Fitting a nanobody to bacterial ribosomal protein bL25

This site on the large ribosomal subunit protein bL25 asks a binder to handle two kinds of chemistry at once. Its strands expose valines, a leucine and a tyrosine, which suit nonpolar partners. Beside them, a loop and a helix present a histidine, charged side chains and bare backbone groups, which need hydrogen bonds to replace any water they lose.

Target sequence: MAEVTLHVELRSEKGHQSAKALRKQGRLPAVFYAHGEEPVLLSVNHKELQKMLQQENNILDAVFPDGKSRKCILKEIQKNPVTDAPVHVDIMGIKMSEKIKITIPIAFRGTPIGVREGGILEHALREVEVEGLPLDIPEHLEVDISDLKIGDGITLGDLSVDQFKFVTDVHHPVAQVTLPKAARSAAVSGEEEEAEAETQDQEA

Starting nanobody (VHH, 116 residues): EVKLVESGGGLVQPGGSLRLSCAASGSDSIYFLMGWYRQTPGKQRDLVADIIRSGIAIYGDSVKGRFTISRDNTKNTVYLQMNSLKPEDTAVYYCYGLDLEGDDYWGQGTQVTVSS

The predicted pose of the binder on its target:
Amino acid sequence: MAEVTLHVELRSEKGHQSAKALRKQGRLPAVFYAHGEEPVLLSVNHKELQKMLQQENNILDAVFPDGKSRKCILKEIQKNPVTDAPVHVDIMGIKMSEKIKITIPIAFRGTPIGVREGGILEHALREVEVEGLPLDIPEHLEVDISDLKIGDGITLGDLSVDQFKFVTDVHHPVAQVTLPKAARSAAVSGEEEEAEAETQDQEA
Amino acid sequence: EVKLVESGGGLVQPGGSLRLSCAASGSDSIYFLMGWYRQTPGKQRDLVADIIRSGIAIYGDSVKGRFTISRDNTKNTVYLQMNSLKPEDTAVYYCYGLDLEGDDYWGQGTQVTVSS
């Protein structure tokens, strides 16, 4: 696992520095908190954060101005809904010997048999909350969907995990393959564009 | 068009309590961070408390244990319960909000005076 670092700066309680002013300096506002500790106001380097996000790591080192580092996770990142740019970051300090709850993405593997036969794959979950020791939690949950046929689905309870557990309800569906609702009516044609045009309307 | 509207300020004796509230008026914007800052004449606006949508709160050192910030995300409203008030808490209290576009918003302020 590659080590990932994020340099942080303390923010003063005295005087308010706006989020806009921080962004002009290439920084973002952040909050740091850990179990048993009071939360702390920070700022982080915007470019460094963006680089870290591209690496898809769950665990990082937050490096404080005194040179000391803390193991942490990015608990939440608030993003501009139009530009997808980060606006604010929640950083949670962790101890490697203690269990944490963290949300990890789901990575789907394979193409379902049902999709090859004309079914539609529905991704009911894109991420899942899990609990375990930091090193026992993978960066993503891999789910093999290759064997799903039309009418099949998979829930969190169908997955075998051995070193962490799901916080999200295990009955929650993860993926399923369904039939398209609308069948082409009136006209029959062998041309691909006509078939695709008739199936674009999503059915609720 | 987004406006933050404070209420609940006033005059109170030392040891007393006040509850401030602040609501977004005329706006459907969601503030992921809301808070309270205070200012005395000739000084900067200093942190009293910030709170993020999940409920994690950050307090200034001088108010820890006496003040409690909370929020109602459905009403886009933040509250500050101020207990054990001291004369040094006398200030204008400003509501603060930070939206997902990264823009800062301020209320017009409400006066809190703690005096015998």
């Amino acid at each position: 696992m590659a080590e990932v670092t994020l340099h942080v700066e303390l923010r003063s309680e005295k005087g308010h520095q706006s989020a806009k002013a921080l962004r002009k300096q290439g920084r973002l506002p952040a909050v740091f908190y850990a179990h048993g500790e009071e939360p702390v106001l920070l700022s982080v380097n915007h470019k460094e954060l963006q680089k870290m996000l591209q690496q898809e790591n769950n665990i990082l080192d937050a490096v404080f101005p005194d040179g000391k580092s803390r193991k942490c996770i990015l608990k939440e990142i608030q993003k501009n809904p139009v530009t997808d740019a980060p606006v604010h970051v929640d950083i949670m300090g962790i101890k490697m010997s203690e269990k944490i709850k963290i949300t990890i993405p789901i990575a789907f593997r394979g193409t379902p048999i049902g999709v090859r036969e004309g079914g539609i794959l529905e991704h009911a979950l894109r991420e899942v909350e899990v609990e375990g020791l930091p090193l026992d939690i993978p960066e993503h949950l891999e789910v093999d969907i290759s064997d799903l046929k039309i009418g099949d689905g998979i829930t969190l309870g169908d997955l075998s995990v051995d070193q962490f557990k799901f916080v999200t309800d295990v009955h929650h569906p993860v993926a399923q393959v369904t039939l398209p609702k609308a069948a082409r009516s009136a006209a029959v044609s062998g041309e691909e564009e006509e078939a695709e045009a008739e199936t674009q309307d999503q059915e609720a | 068009e987004v406006k933050l509207v404070e209420s609940g300020g006033g005059l109170v004796q030392p040891g007393g309590s006040l509850r401030l509230s602040c609501a977004a008026s005329g706006s459907d914007s969601i503030y992921f961070l809301m808070g309270w800052y205070r200012q005395t004449p000739g000084k900067q606006r200093d942190l009293v408390a910030d709170i993020i949508r999940s409920g994690i709160a950050i307090y200034g050192d001088s108010v820890k244990g006496r003040f409690t910030i909370s929020r109602d995300n459905t009403k886009n409203t933040v509250y500050l319960q101020m207990n054990s008030l001291k004369p040094e808490d006398t200030a204008v209290y400003y509501c603060y909000g930070l939206d997902l576009e990264g823009d800062d918003y301020w209320g017009q302020g409400t006066q809190v005076t703690v005096s015998s």

All structures and binding effects described here are computed, and none has been measured. Numbering runs sequentially along each chain and does not follow an antibody scheme. Each variant is compared with the parent sequence, meaning the best design up to that point, and a mutation carries forward only if it improves on that parent.

1. Y96R replaces a CDR3 tyrosine that rests against target His16. In this variant, the binder's predicted hold on the target is far weaker. No reliable binding arrangement emerges, so the arginine's contacts are unknown. A flexible cation is probably a poor substitute for a flat ring beside the histidine.

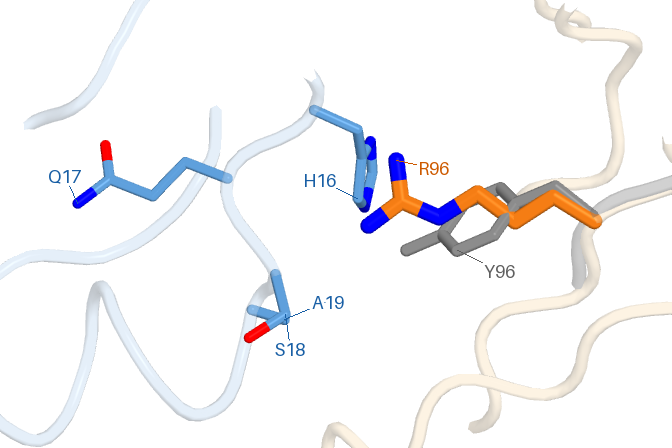
Y96R overlaid on the parent's pose near target His16, Gln17, Ser18 and Ala19, with the old side chain gray, the new one orange and target residues blue. Dashes in these pictures mark polar contacts in a single prediction; the text goes by what most predictions agree on, which may be fewer bonds.

2. I58S changes a CDR2 isoleucine that sits on target Val31, Pro39 and Leu41. With I58S on the binder, predicted binding is sharply down against the parent sequence. The complex cannot be modelled with confidence. Serine is small and polar, and likely leaves this hydrophobic patch poorly covered.

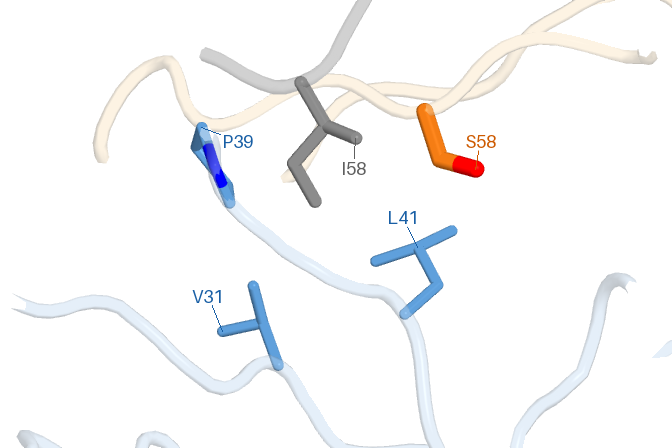
I58S beside target Val31, Pro39 and Leu41.

3. Y59R alters a CDR2 tyrosine that only grazes target Glu13. When it is introduced into the parent sequence, modelled binding is greatly weakened. The binder finds no dependable placement, even though arginine might seem a natural partner for glutamate. So slight an original contact does not explain the loss; the tyrosine may support the nanobody's own structure.

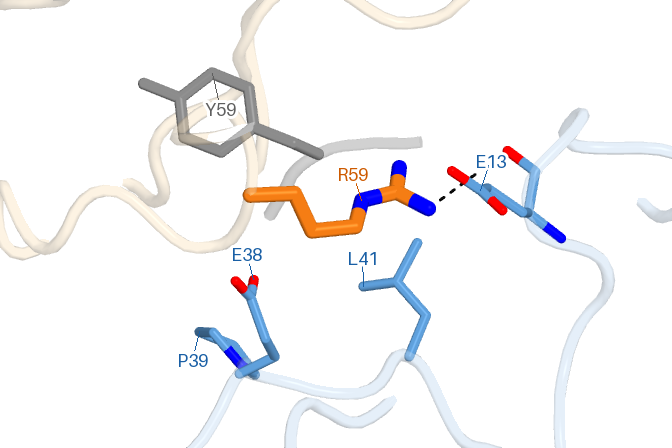
Y59R with target Glu13, Glu38, Pro39 and Leu41.

4. I58Y puts an aromatic ring in place of the isoleucine covering target Val31, Pro39 and Leu41. Incorporating it is expected to reduce affinity severely. No trustworthy complex results. Taken with I58S, this suggests that the patch selects for both size and character, with serine too small and tyrosine too bulky or too polar at its tip.

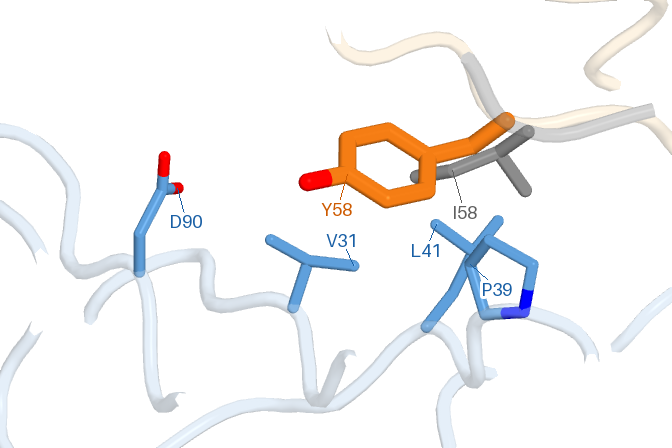
I58Y with target Val31, Pro39, Leu41 and Asp90.

5. L100F enlarges a CDR3 leucine that lies against target Gln78. In silico, the variant's affinity declines steeply relative to the parent sequence. Its position on the target is too uncertain to assign contacts. A rigid ring may not fit where the smaller leucine does.

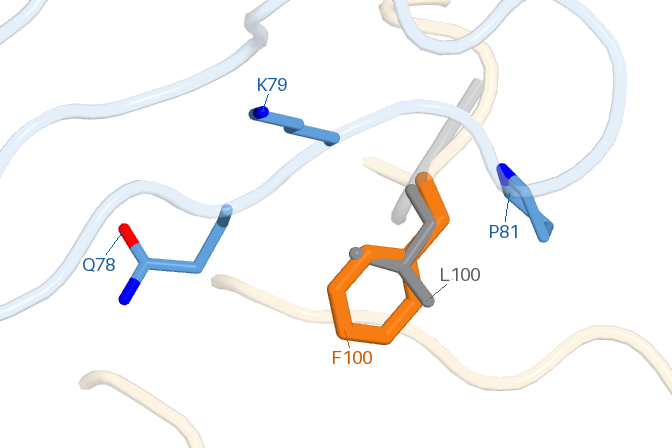
L100F near target Gln78, Lys79 and Pro81.

6. D104L removes a CDR3 aspartate that contacts target Ser18 and Ala19 and hydrogen bonds to the Ala19 backbone. The predicted consequence is much weaker binding, with no well-defined complex. Leucine branches as aspartate does but cannot accept a hydrogen bond, so it would presumably leave that backbone without a partner.

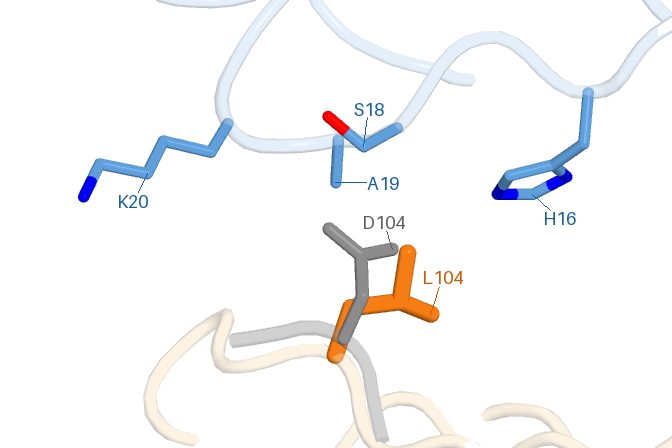
D104L overlaid on the parent's pose, with target His16, Ser18, Ala19 and Lys20.

7. L98K swaps out the CDR3 leucine that touches target Ala19. In the L98K variant, the binder's computed hold is much weaker. The lysine cannot be placed reliably. It likely brings a charge into a nonpolar contact, and nearby target Lys20 may add repulsion.

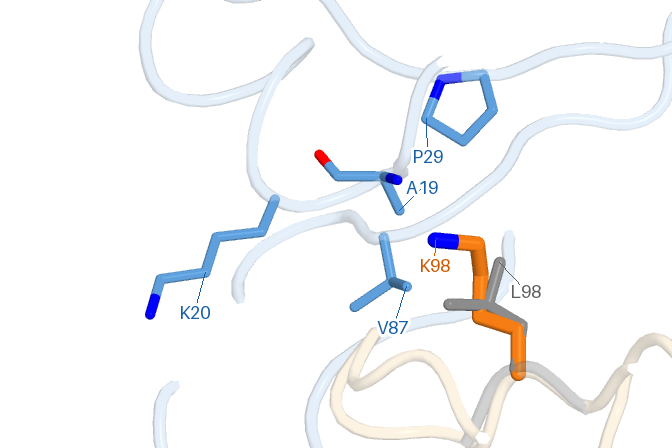
L98K overlaid on the parent's pose, with target Ala19, Lys20, Pro29 and Val87.

8. L33V shortens a CDR1 leucine in marginal contact with target His88. With L33V on the binder, predicted binding is up, and this variant becomes the parent sequence. Valine touches His88 just as lightly, while binder Asp104 gains a hydrogen bond to target His16. The benefit looks indirect, perhaps because the shorter, beta-branched side chain lets the neighboring loops settle differently.

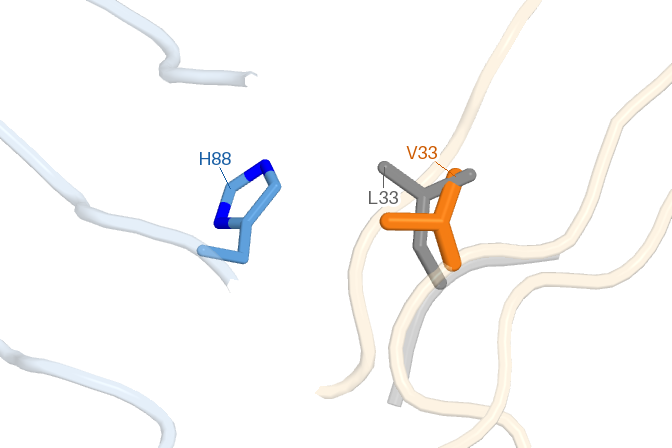
L33V beside target His88.

9. D99N neutralizes a CDR3 aspartate that brushes target Val87. When it is introduced into the parent sequence, modelled binding improves, so Asn99 joins Val33 in the new parent. The Val87 contact stays slight, but binder Asp104 trades its hydrogen bond to target His16 for one to the Lys20 backbone. Removing a charge near a nonpolar surface may lower the cost of shedding water, or may help CDR3 position Asp104.

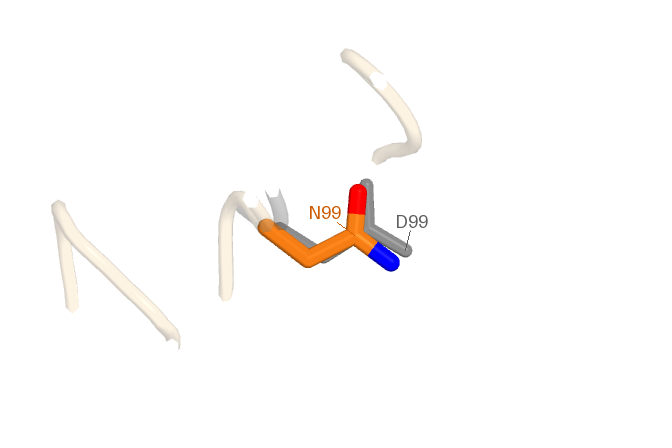
D99N, with no target residue close enough to be drawn.

10. I30T changes a CDR1 isoleucine that has no consistent contact with the target. In silico, its affinity is on par with the parent sequence, which keeps Ile30. Threonine makes no lasting contact either. Elsewhere, binder Lys64 meets target Glu38, and binder Asp104 loses its bond to the target Lys20 backbone. Position 30 probably lies too far from the interface for this exchange to matter.

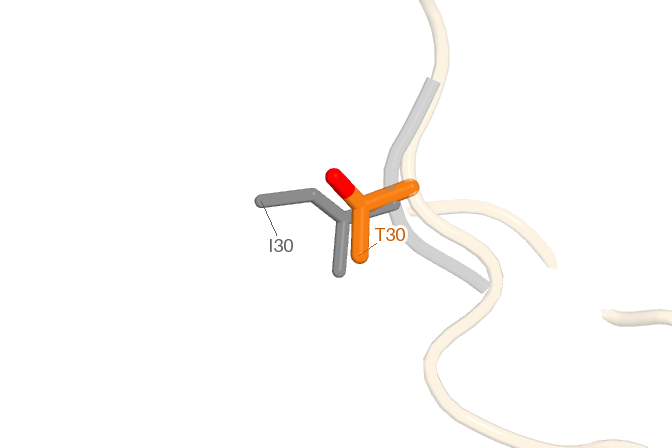
I30T, with no target residue near enough to appear.

11. L100Y replaces a leucine that, in the current parent, lightly skims target Gln78, Lys79, Asn80, Pro81 and Val87. The predicted consequence is greatly weakened binding. Tyrosine presses against Lys79, Asn80, Pro81 and Val87, but the whole binder shifts. Binder Asp50 and Ser54 gain hydrogen bonds to target His16 and Gln78, respectively, while binder Tyr37 loses its packing against His16, and binder Gln44 and Arg45 lose contacts with target Gly15. Both aromatics tried here fare badly, which suggests that a ring cannot be housed without disturbing the rest of the interface.

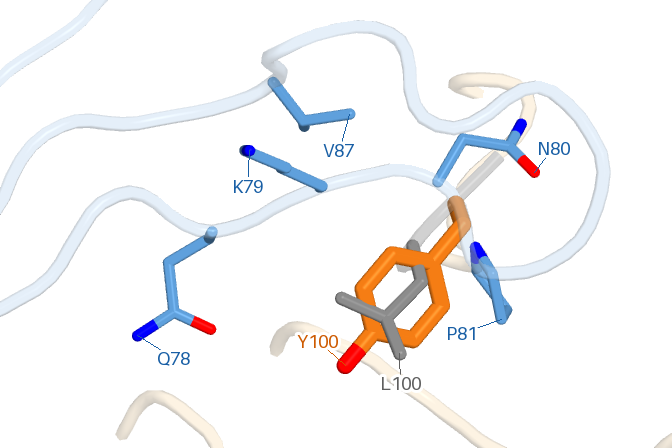
L100Y with target Gln78, Lys79, Asn80, Pro81 and Val87.

12. D104E lengthens the aspartate that lies against target Ser18 and Ala19 and now hydrogen bonds to the backbone of Ala19 and Lys20. Incorporating it is expected to reduce affinity sharply. Glutamate keeps only the Ser18 contact, and the binder again moves, giving up the same framework contacts with target Gly15 and His16. Since the charge is unchanged, the extra methylene probably carries the carboxylate past its backbone partners.

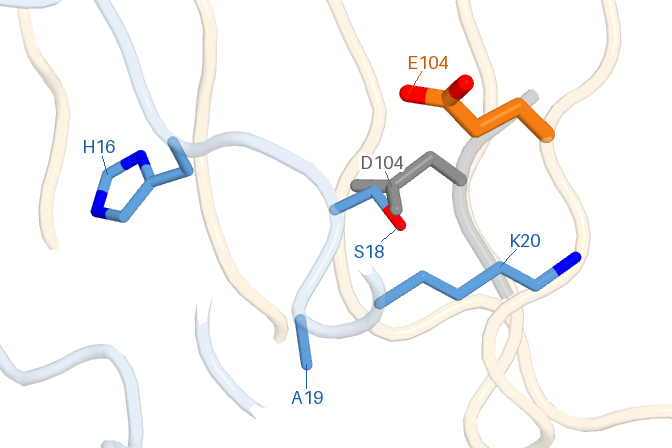
D104E with target His16, Ser18, Ala19 and Lys20.

13. V33L restores the original leucine, now alongside Asn99, in place of a valine that just reaches target His88. In this variant, the binder's predicted hold is weaker, so Val33 stays. The His88 contact remains faint, and binder Asp46 gains a salt bridge to target Lys14. These contacts do not explain the decline, but valine is favored over leucine with either residue tried at position 99.

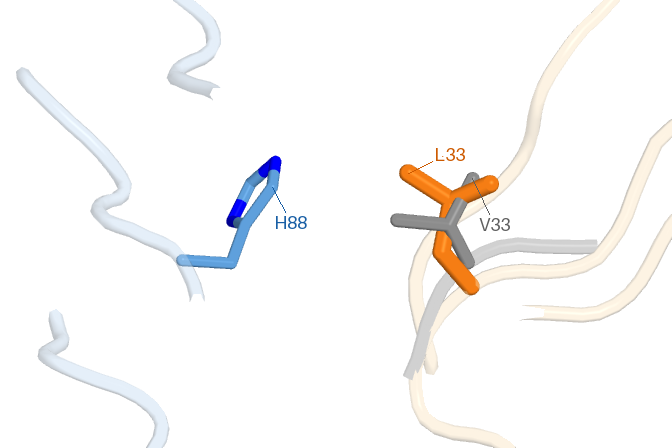
V33L beside target His88.

14. Y96F removes the hydroxyl from the tyrosine lying against target His16. With Y96F on the binder, computed binding is down against the parent sequence. Phenylalanine still meets His16 and also reaches target Gln17. Binder Tyr37, however, exchanges its packing against His16 for hydrogen bonds to the target backbone at Lys14 and His16, and binder Gln44 and Arg45 lose their Gly15 contacts. The drop is smaller than with arginine, suggesting that the ring does part of the job and the hydroxyl helps keep this region in register.

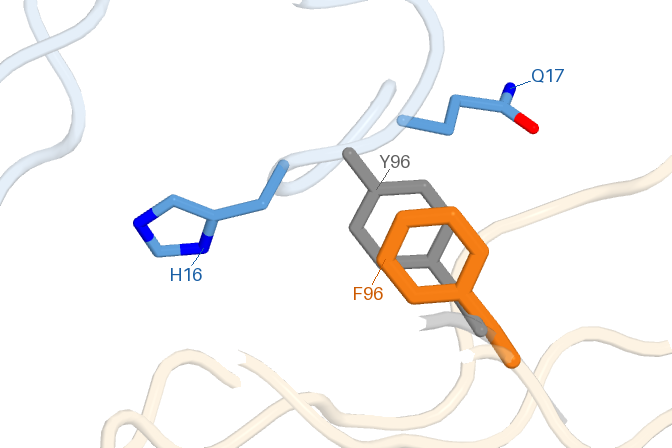
Y96F with target His16 and Gln17.

15. D104L comes up again, this time in the parent carrying Val33 and Asn99, where the aspartate bonds to the backbone of both target Ala19 and Lys20. When it is introduced, predicted binding is severely weakened. As before, no credible complex forms. The two retained mutations apparently cannot make up for losing the carboxylate.

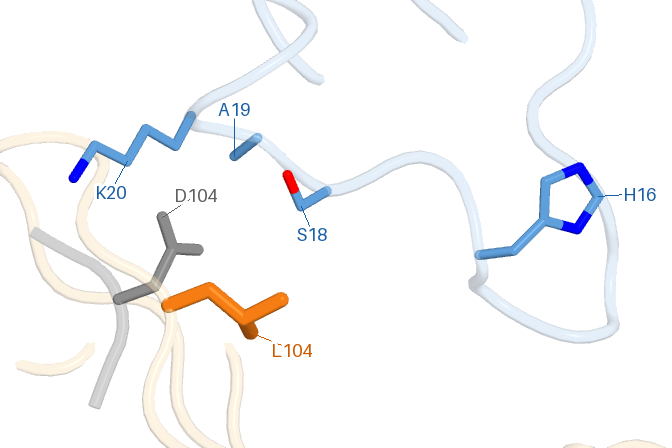
D104L with target His16, Ser18, Ala19 and Lys20.

16. D104K reverses the charge of the same aspartate, seated against target Ser18, Ala19 and Lys20. Incorporating it is expected to cut affinity drastically, and the binder's placement becomes uncertain. Ala19 and Lys20 lie at the start of a helix, where exposed backbone NH groups typically welcome a short, negatively charged acceptor. That would account for all the substitutions here: leucine cannot accept the bonds, glutamate overreaches, and lysine is both long and positive.

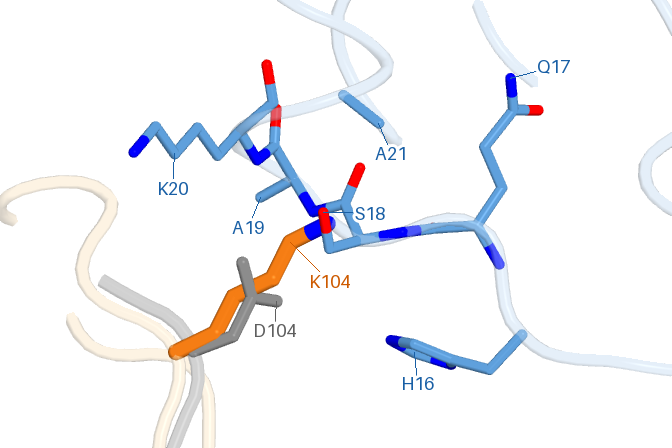
D104K overlaid on the parent's pose, with target residues His16 through Ala21.

17. F32I replaces a CDR1 phenylalanine that rests on target Gln78 and His88. In silico, the variant's affinity improves over the parent sequence, and the mutation is kept. Isoleucine retains both contacts and adds target Val87. Binder Leu98 also settles against Val87, and binder Leu100 against target Pro81. The more compact side chain may let CDR1 and CDR3 sit closer to this surface.

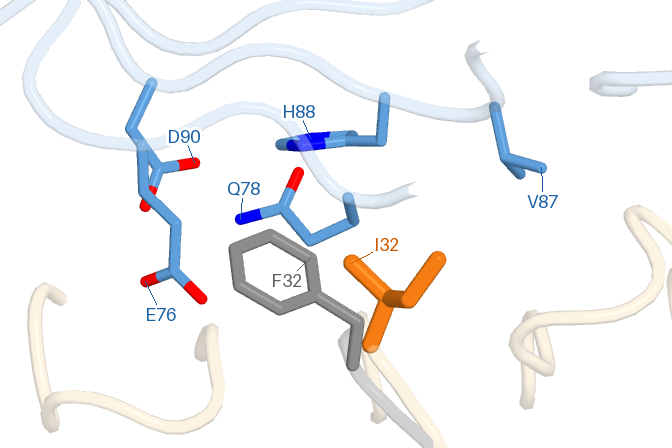
F32I with target Glu76, Gln78, Val87, His88 and Asp90.

The best design overall carries F32I, L33V and D99N. Its predicted binding is far better than that of the starting nanobody, although the modelled interface is only moderately certain.

Final sequence: EVKLVESGGGLVQPGGSLRLSCAASGSDSIYIVMGWYRQTPGKQRDLVADIIRSGIAIYGDSVKGRFTISRDNTKNTVYLQMNSLKPEDTAVYYCYGLNLEGDDYWGQGTQVTVSS

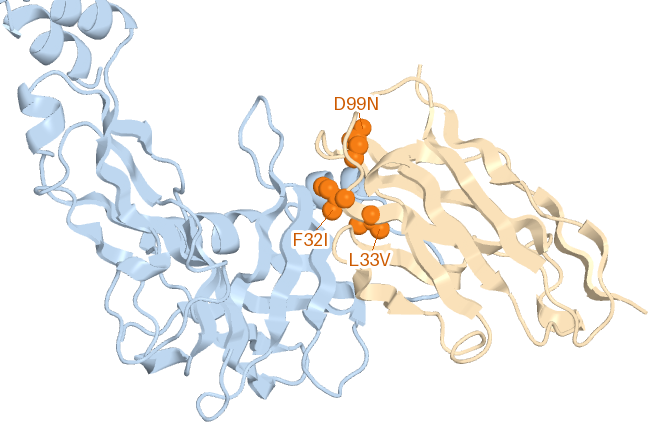
The whole final complex, with the target pale blue, the binder pale orange and the side chains changed by F32I, L33V and D99N as orange spheres.

On the polar side of this site, the predictions favor precise geometry. Binder position 104 needs an aspartate to meet the backbone of target Ala19 and Lys20. Position 96 does best with tyrosine, which joins binder Tyr37 and Trp106 around target His16. Framework residues Gln44 to Leu47 run along the target loop from Glu13 to Gly15, partly through backbone hydrogen bonds. They were never mutated, but the variants that lose their Gly15 contacts are all predicted to bind less well, even when new contacts form elsewhere.

Over the strands and their neighboring loops, the predictions favor medium-sized aliphatic side chains: Ile58 on target Val31, Pro39 and Leu41; Ile32 on Gln78, Val87 and His88; Leu98 on Ala19 and Val87; and Leu100 on Gln78, Lys79 and Pro81. At the margins, they prefer valine to leucine at binder position 33 and asparagine to aspartate at 99. The changes to avoid are aromatic bulk at 58 or 100, serine at 58, a positive charge at 59, 96 or 98, and a longer, nonpolar or basic replacement for Asp104.